The target is Activator of Hsp90 ATPase homologue 1/2-like C-terminal domain-containing protein, from bacteria: MSANIYQEVIIHSSPNSVYETLLNEQQFSEVTGGAPTKIVPEEGGHFSLFGGMIEGRTIELVANERIVQAWRAANWEPGVYSIAKFDIQTKGDETLLVFTHSGFPEEQKPHLEAGWHENYWLPLQKHLSE

The starting design is a 92-residue minibinder: MNYIERVVEALEKEDDKDLQQLANVLFHLNESIPGRSEERRKKIVAYLLFAFADSSLEYKDRVIEKLEKIEEKSEDLKELLEALKEVRKEYQ

This is the structural model for those sequences.
Amino acid sequence: MSANIYQEVIIHSSPNSVYETLLNEQQFSEVTGGAPTKIVPEEGGHFSLFGGMIEGRTIELVANERIVQAWRAANWEPGVYSIAKFDIQTKGDETLLVFTHSGFPEEQKPHLEAGWHENYWLPLQKHLSE
Amino acid sequence: MNYIERVVEALEKEDDKDLQQLANVLFHLNESIPGRSEERRKKIVAYLLFAFADSSLEYKDRVIEKLEKIEEKSEDLKELLEALKEVRKEYQ
């Protein structure tokens, strides 16, 4: 019940660009080096990321400010979902992304902590920088 | 306590992995989305039902059976059970 991750990330791009990239299947696919990606960019919309290794439903969207997802690895037991929350904030000319992830299986924490940096933040920063 | 908090508490009391996992999803949805309106409550329940709908038929049947076995269900828990049954019917 209490497993959680908290990360803060500076992205050298606008909040709009960050928001759009996270919800656009073509752009997200480019971020991941072309991995098969499906995203229905609306509340309740299904997503399948990283070639189907990650899946879930978009829960709440607040344009350019917040994305909340019911998020799981495809190999987790049936009914096991976590909640991923992307708070997208203006910081000068850049974006401060405040990320929380909760409800995942506790043993997954080290893998997920590193994975958010390696598979989301670093590629996202590279994609949106320069 | 609001409806979601009462349902989470009721499910967590059960010594059952599936019911506690259902409570876990509902708890973290409630923690992640701000507000206290009835509209928000309905959205959170709807989001739980979407996750349930995506699950296997075996899991759906297992959760429903375990909920039915709870002897003294609150009205809140009965309402959730009926919603889950409606979702299950659509996947015959």
């Amino acid at each position: 019940m209490s497993a959680n991750i908290y990360q803060e990330v500076i992205i050298h791009s606008s909040p709009n660009s960050v928001y759009e990239t996270l919800l656009n299947e073509q752009q997200f696919s480019e971020v991941t080096g072309g991995a098969p990606t499906k995203i229905v960019p609306e509340e309740g919309g299904h997503f399948s990321l990283f070639g189907g290794m990650i899946e879930g439903r978009t829960i709440e969207l607040v344009a350019n400010e917040r994305i909340v997802q019911a998020w799981r690895a495809a190999n987790w037991e049936p009914g096991v979902y976590s909640i991923a929350k992307f708070d997208i904030q203006t910081k000068g000319d850049e974006t401060l992304l405040v990320f929380t992830h909760s409800g995942f299986p506790e043993e997954q924490k080290p893998h997920l902590e590193a994975g958010w940096h390696e598979n989301y933040w670093l590629p996202l920063q590279k994609h949106l920088s320069e | 306590m609001n409806y979601i908090e009462r349902v989470v508490e009721a499910l967590e009391k059960e010594d059952d992995k599936d019911l506690q996992q259902l409570a876990n999803v509902l708890f973290h949805l409630n923690e992640s989305i701000p507000g206290r309106s009835e509209e928000r409550r309905k959205k959170i329940v709807a989001y739980l039902l979407f996750a349930f709908a995506d699950s296997s038929l075996e899991y759906k049947d297992r959760v429903i059976e375990k909920l039915e076995k709870i002897e003294e269900k609150s009205e809140d828990l009965k309402e959730l059970l009926e919603a889950l049954k409606e979702v299950r019917k659509e996947y015959q």

The site spans target strands carrying Arg57, Ile59, Ile83, Lys85 and Ser102, along with loops at Glu43 and from Pro78 to Tyr81. The binder meets it mainly through helices 2 and 3. Every structure and binding effect described here is a computational prediction, not a measurement. Each trial makes a mutation in the template, the best design so far, and is compared with it.

What does Q21S do in binder helix 2, where Gln21 rests against target Val80?

Prediction: It is predicted to impair binding greatly. Ser21 only grazes target Gly79 and Val80, probably because serine is too short to cover this loop.

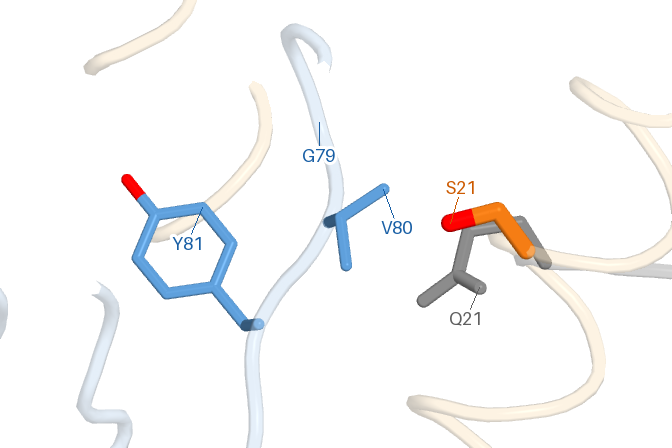
Q21S, with the old side chain in gray, the new one in orange, and target Gly79, Val80 and Tyr81 in blue. Throughout, dashed lines are the polar contacts of just the one model drawn; the text follows the consensus of the predictions, so the two can differ.

Binder Ser56 sits in a loop and brushes target Pro78. How does S56P fare?

Prediction: Binding is expected to improve, and S56P enters the template. Pro56 packs against target Pro78, although binder Phe27 loses contact with target Met1. The proline ring likely offers a better nonpolar surface and may stiffen the binder loop.

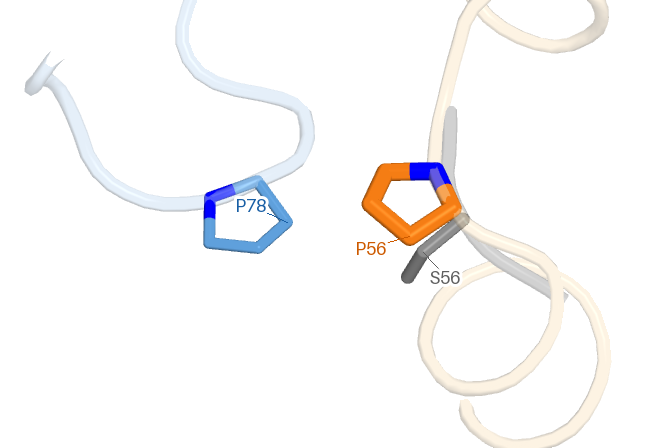
S56P beside target Pro78.

What about N24W, replacing a helix 2 asparagine that hydrogen-bonds to the backbone of target Gly103?

Prediction: The mutation is predicted to impair binding severely. Trp24 still bonds to that backbone and also lies against the glycine, so the contacts do not explain the loss. The large ring may be hard to accommodate.

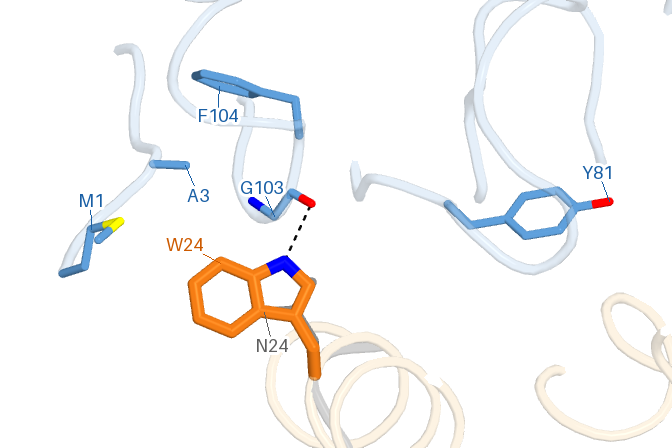
N24W with target Met1, Tyr81, Gly103 and Phe104.

In helix 2, binder Ser32 hydrogen-bonds through its backbone to target Lys85. What follows from S32A?

Prediction: Computed binding is essentially unchanged, and the template keeps serine. Ala32 makes the same backbone bond, which suggests that the hydroxyl adds little.

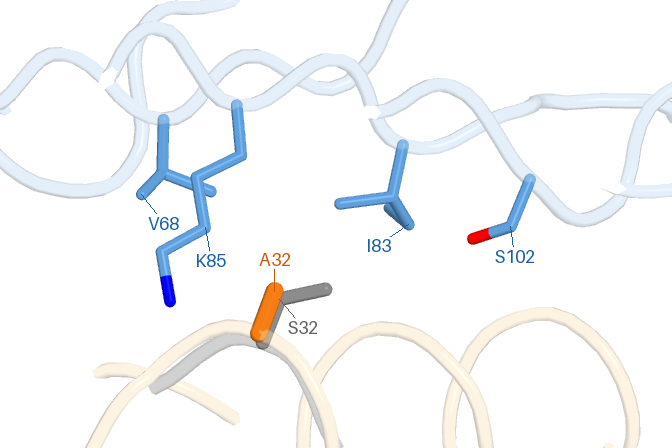
S32A near target Ile83, Lys85 and Ser102.

Binder His28, also in helix 2, touches target Ile83, Ser102 and Gly103 and hydrogen-bonds to that serine. What is the effect of H28T?

Prediction: Threonine is predicted to impair binding. It still meets target Ile83 and Ser102, but loses the hydrogen bond and the Gly103 contact, perhaps because its hydroxyl cannot reach as far. A salt bridge appears elsewhere, between binder Lys43 and target Glu60.

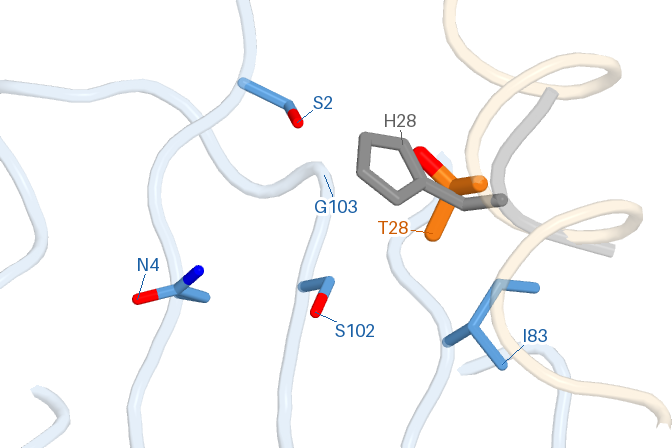
H28T facing target Ile83, Ser102 and Gly103.

And if H28L replaces the same histidine?

Prediction: This too is expected to impair binding. Leu28 contacts target Ile83 and Gly103, but its side chain cannot hydrogen-bond to Ser102. Binder Asn24 and Ser32 also lose their bonds to the target. Nonpolar contact alone seems insufficient here.

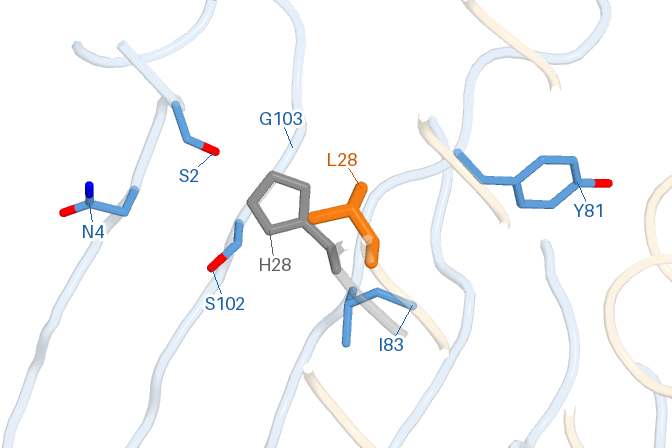
H28L among target Tyr81, Ile83, Ser102 and Gly103.

How does H28N compare with that histidine?

Prediction: Modelled binding stays about level, so His28 remains. Asn28 hydrogen-bonds to target Ser2 and Ser102 and sits against Ile83. Histidine and asparagine both make the bond to target Ser102 that threonine and leucine lack, pointing to it as the useful feature.

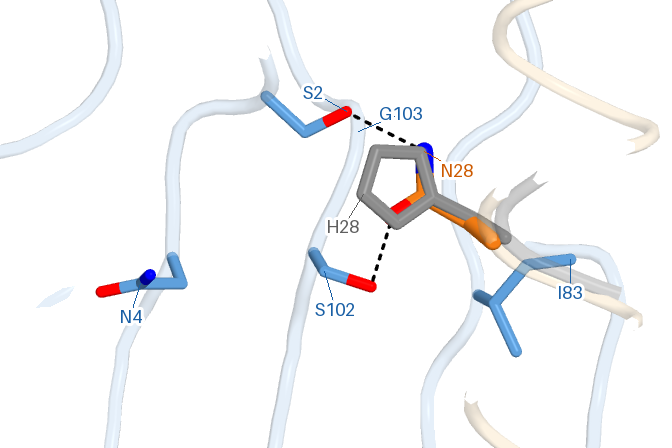
H28N with target Ser2, Ile83 and Ser102.

Leu29 in binder helix 2 lies against target Ile59 and Ile83. What happens with L29Y?

Prediction: The change is predicted to impair binding. Tyr29 keeps both contacts and adds target Ala70, so no lost contact accounts for the result. A bigger ring with a polar tip may suit this hydrophobic patch less well.

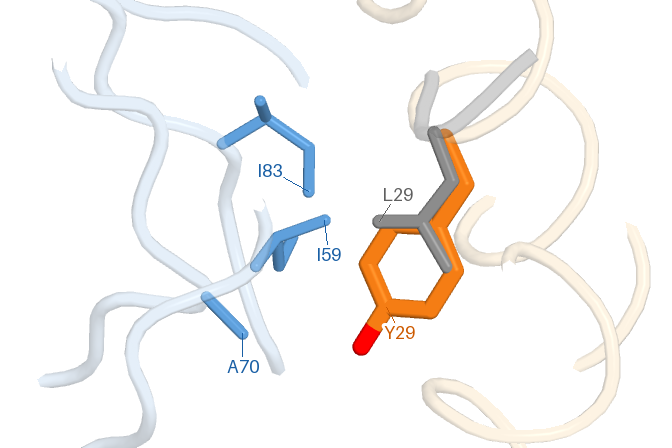
L29Y against target Ile59, Ala70 and Ile83.

What comes of S55T, at a binder loop serine that only skims target Gly79 and Tyr81?

Prediction: It is predicted to improve binding, making the template S56P+S55T. Thr55 touches the same residues just as lightly, leaving the gain unexplained by contacts. Its branched side chain might help settle the loop.

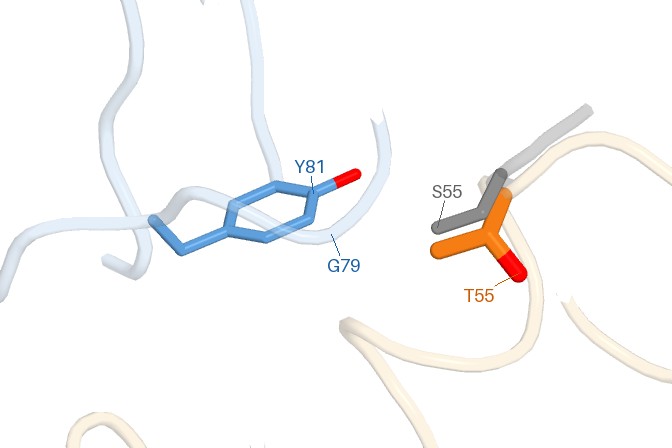
S55T near target Gly79 and Tyr81.

Near the binder's C terminus, Tyr91 makes glancing contact with target Arg57. What does Y91H do?

Prediction: Expected binding hardly moves, and the mutation is not kept. His91 has no lasting contact with the target, consistent with a peripheral position.

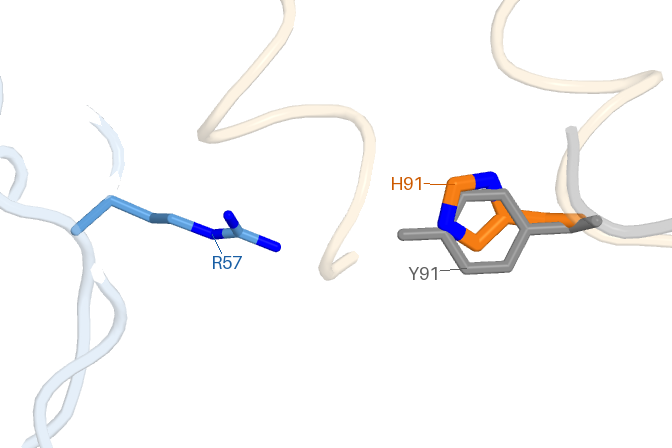
Y91H with target Arg57.

Binder Pro34, in the loop after helix 2, leans on target Arg66. How does P34S turn out?

Prediction: Binding is predicted to improve, and the template becomes S56P+S55T+P34S. Ser34 itself makes no stable target contact. Elsewhere, binder Gln21 gains a hydrogen bond to the backbone of target Pro78, binder Val25 meets target Ile83, and binder Arg36 forms a salt bridge with target Glu60. Binder His28 and Leu29 lose contact with target Ile83 and Ile59, respectively. Removing the rigid proline may let the neighboring segments settle more favorably.

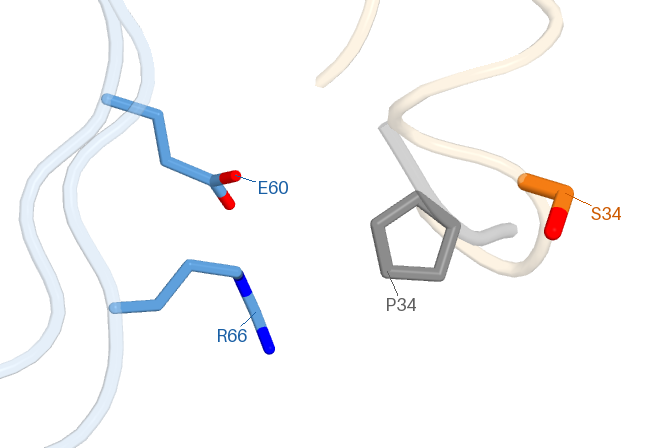
P34S beside target Glu60 and Arg66.

In helix 3, binder Arg40 forms a salt bridge with target Glu43. What is the effect of R40K?

Prediction: Little changes in computed binding, so Arg40 stays. Lys40 preserves the bridge and touches target Glu60, while binder Gln21 gains contact with target Gly79. Either positive side chain appears to serve.

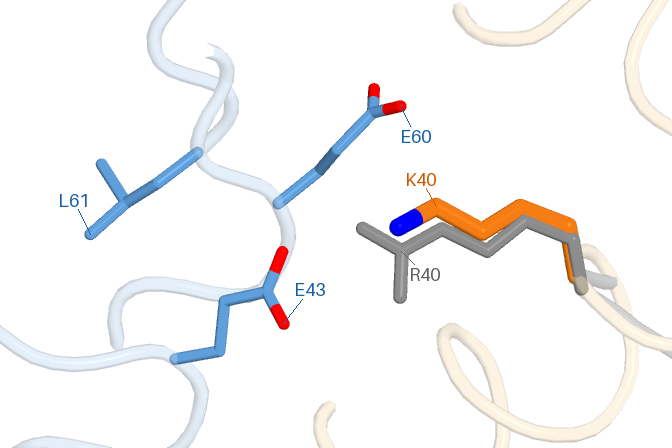
R40K with target Glu43, Glu60 and Leu61.

What happens when S32D replaces the binder serine whose backbone bonds to target Lys85?

Prediction: Aspartate is predicted to impair binding. It forms a salt bridge with target Arg66 and rests on Lys85, but lacks the backbone bond and lies close to the target's negative Glu60. Since alanine is tolerated, charge repulsion and the missing bond are likelier causes than loss of the hydroxyl.

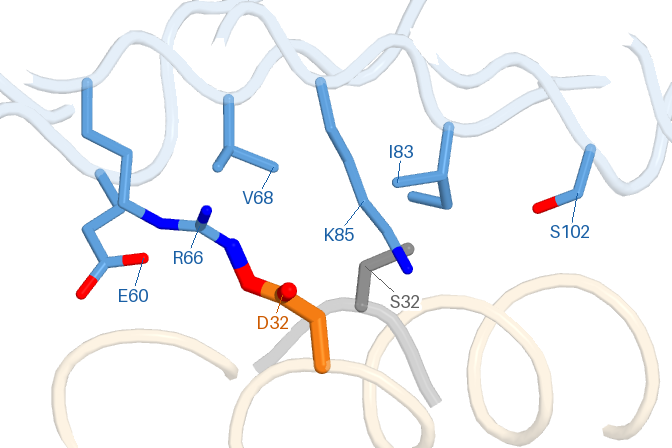
S32D among target Glu60, Arg66 and Lys85.

Binder Asp54 in helix 3 makes a salt bridge with target Arg57. How does D54N fare?

Prediction: It is expected to impair binding sharply. Asn54 loses the bridge and merely brushes target Tyr81, and the binder shifts on the target. Binder Lys43 gains salt bridges, while binder Gln21, Asn24 and Arg36 lose polar interactions. Asparagine is nearly the size of aspartate, so the charge is probably what matters.

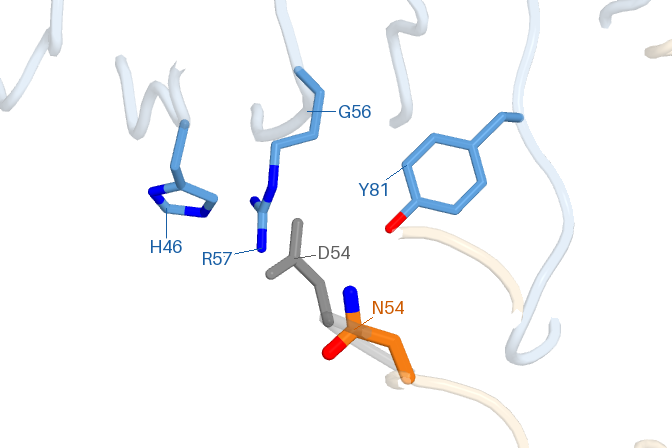
D54N with target His46, Arg57 and Tyr81.

What about Y59L in binder helix 4, where tyrosine covers target Pro78 and Gly79?

Prediction: Modelled binding is greatly impaired. Leu59 scarcely reaches either residue, and binder Gln21 loses its bond to target Pro78, though binder Lys17 pairs with target Glu77. A broad aromatic ring likely fits the proline and glycine surface better than leucine can.

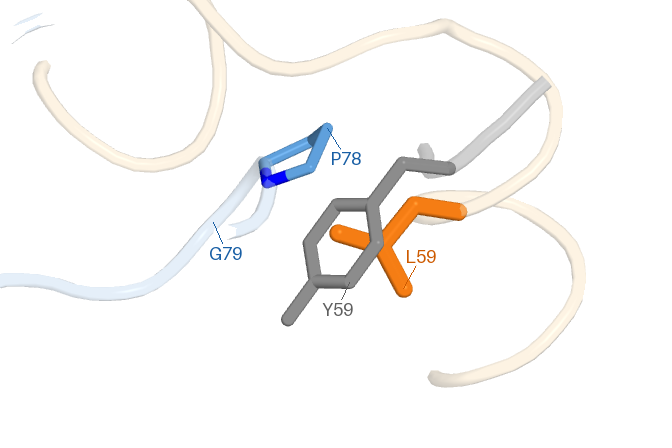
Y59L beside target Pro78 and Gly79.

Binder Ala51 in helix 3 nestles against target Arg57 and Tyr81, its backbone hydrogen-bonding to the latter. What does A51W do?

Prediction: Tryptophan is predicted to impair binding severely. It still touches target Tyr81, but the backbone bond and the contact with target Arg57 disappear. Its bulk probably prevents the helix from approaching closely.

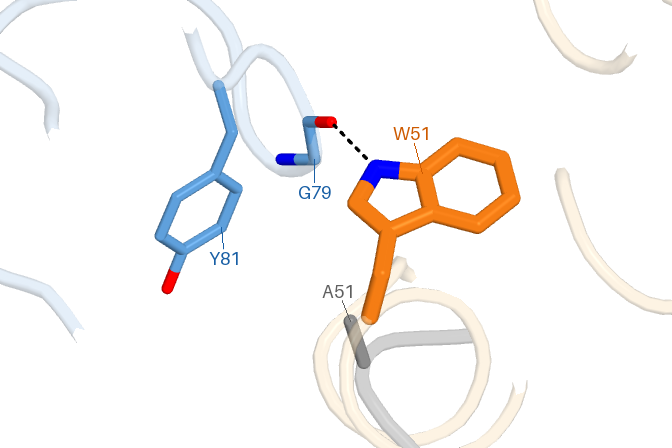
A51W near target Gly79 and Tyr81, with the old binder laid onto the new pose.

How does A51V fare in place of the same alanine?

Prediction: It is expected to impair binding. Val51 only grazes target Gly79 and Tyr81, the binder shifts, and its Asn24 and His28 lose their bonds to target Gly103 and Ser102, respectively. Some new contacts form along helix 2, but even valine seems too large for this spot.

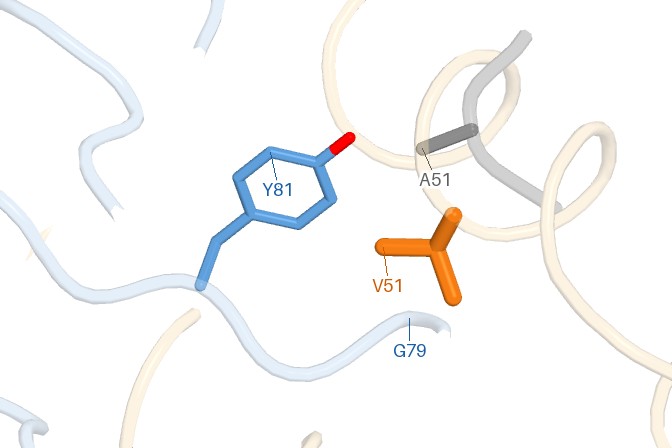
A51V near target Gly79 and Tyr81, with the old binder superimposed on the new pose.

And what follows when A51R replaces that alanine?

Prediction: Arginine is predicted to impair binding greatly. It lies against target Gly79 and hydrogen-bonds to its backbone, but alanine's contacts are lost and the binder moves. All three replacements are larger than alanine, suggesting that space is the shared problem.

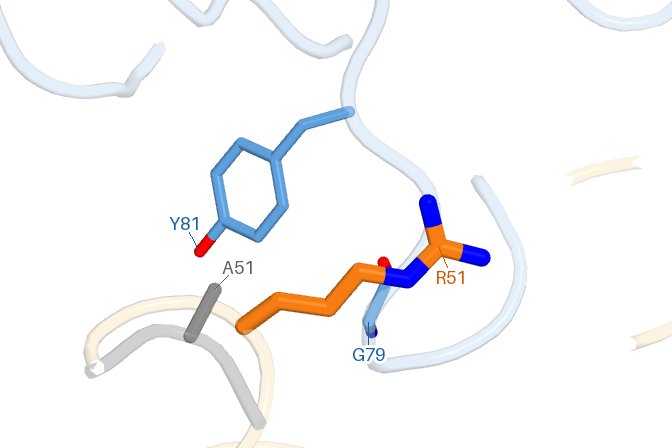
A51R near target Gly79 and Tyr81, with the old binder overlaid on the new pose.

Which design is best overall?

It is S56P+S55T+P34S, whose three loop mutations together are predicted to improve binding greatly over the start, with a confidently modelled interface.

Its sequence is: MNYIERVVEALEKEDDKDLQQLANVLFHLNESISGRSEERRKKIVAYLLFAFADTPLEYKDRVIEKLEKIEEKSEDLKELLEALKEVRKEYQ

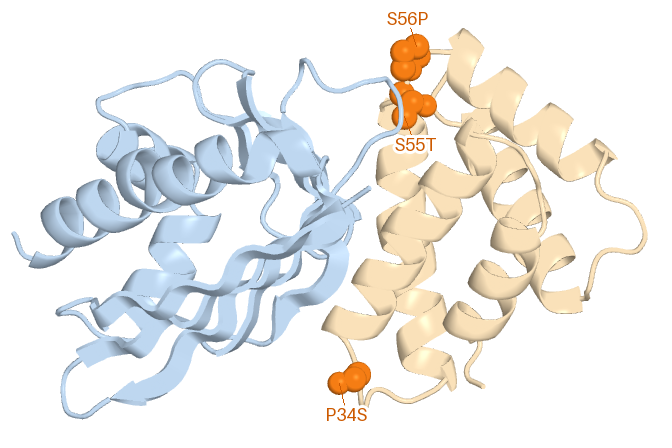
The whole final complex, with the target in pale blue, the binder in pale orange, and side chains that differ from the start as orange spheres.

What does this target want from a binder?

On binder helix 3, the predictions favor a small Ala51 against target Tyr81, a negative Asp54 opposite target Arg57, and arginine or lysine at position 40 near target Glu43. Binder Ile44, Tyr47 and Phe50 add packing around target Gly44, Arg57 and Ile59, though no trial tests them.

On helix 2, they favor the reach of Gln21 toward target Pro78 and Val80, a compact Asn24 at target Gly103, and histidine or asparagine at position 28 to bond with target Ser102. Binder Val25 and Leu29 supply aliphatic contact with target Ile83. The target loop at Pro78 and Gly79 is best covered by the rings of binder Pro56 and Tyr59, and binder Thr55 and Ser34 are preferred despite making little direct contact.

The predictions argue against added bulk at binder positions 24, 29 and 51, shorter side chains at 21 and 59, loss of the hydrogen bond at 28, a negative charge at 32, and removal of the charge at 54.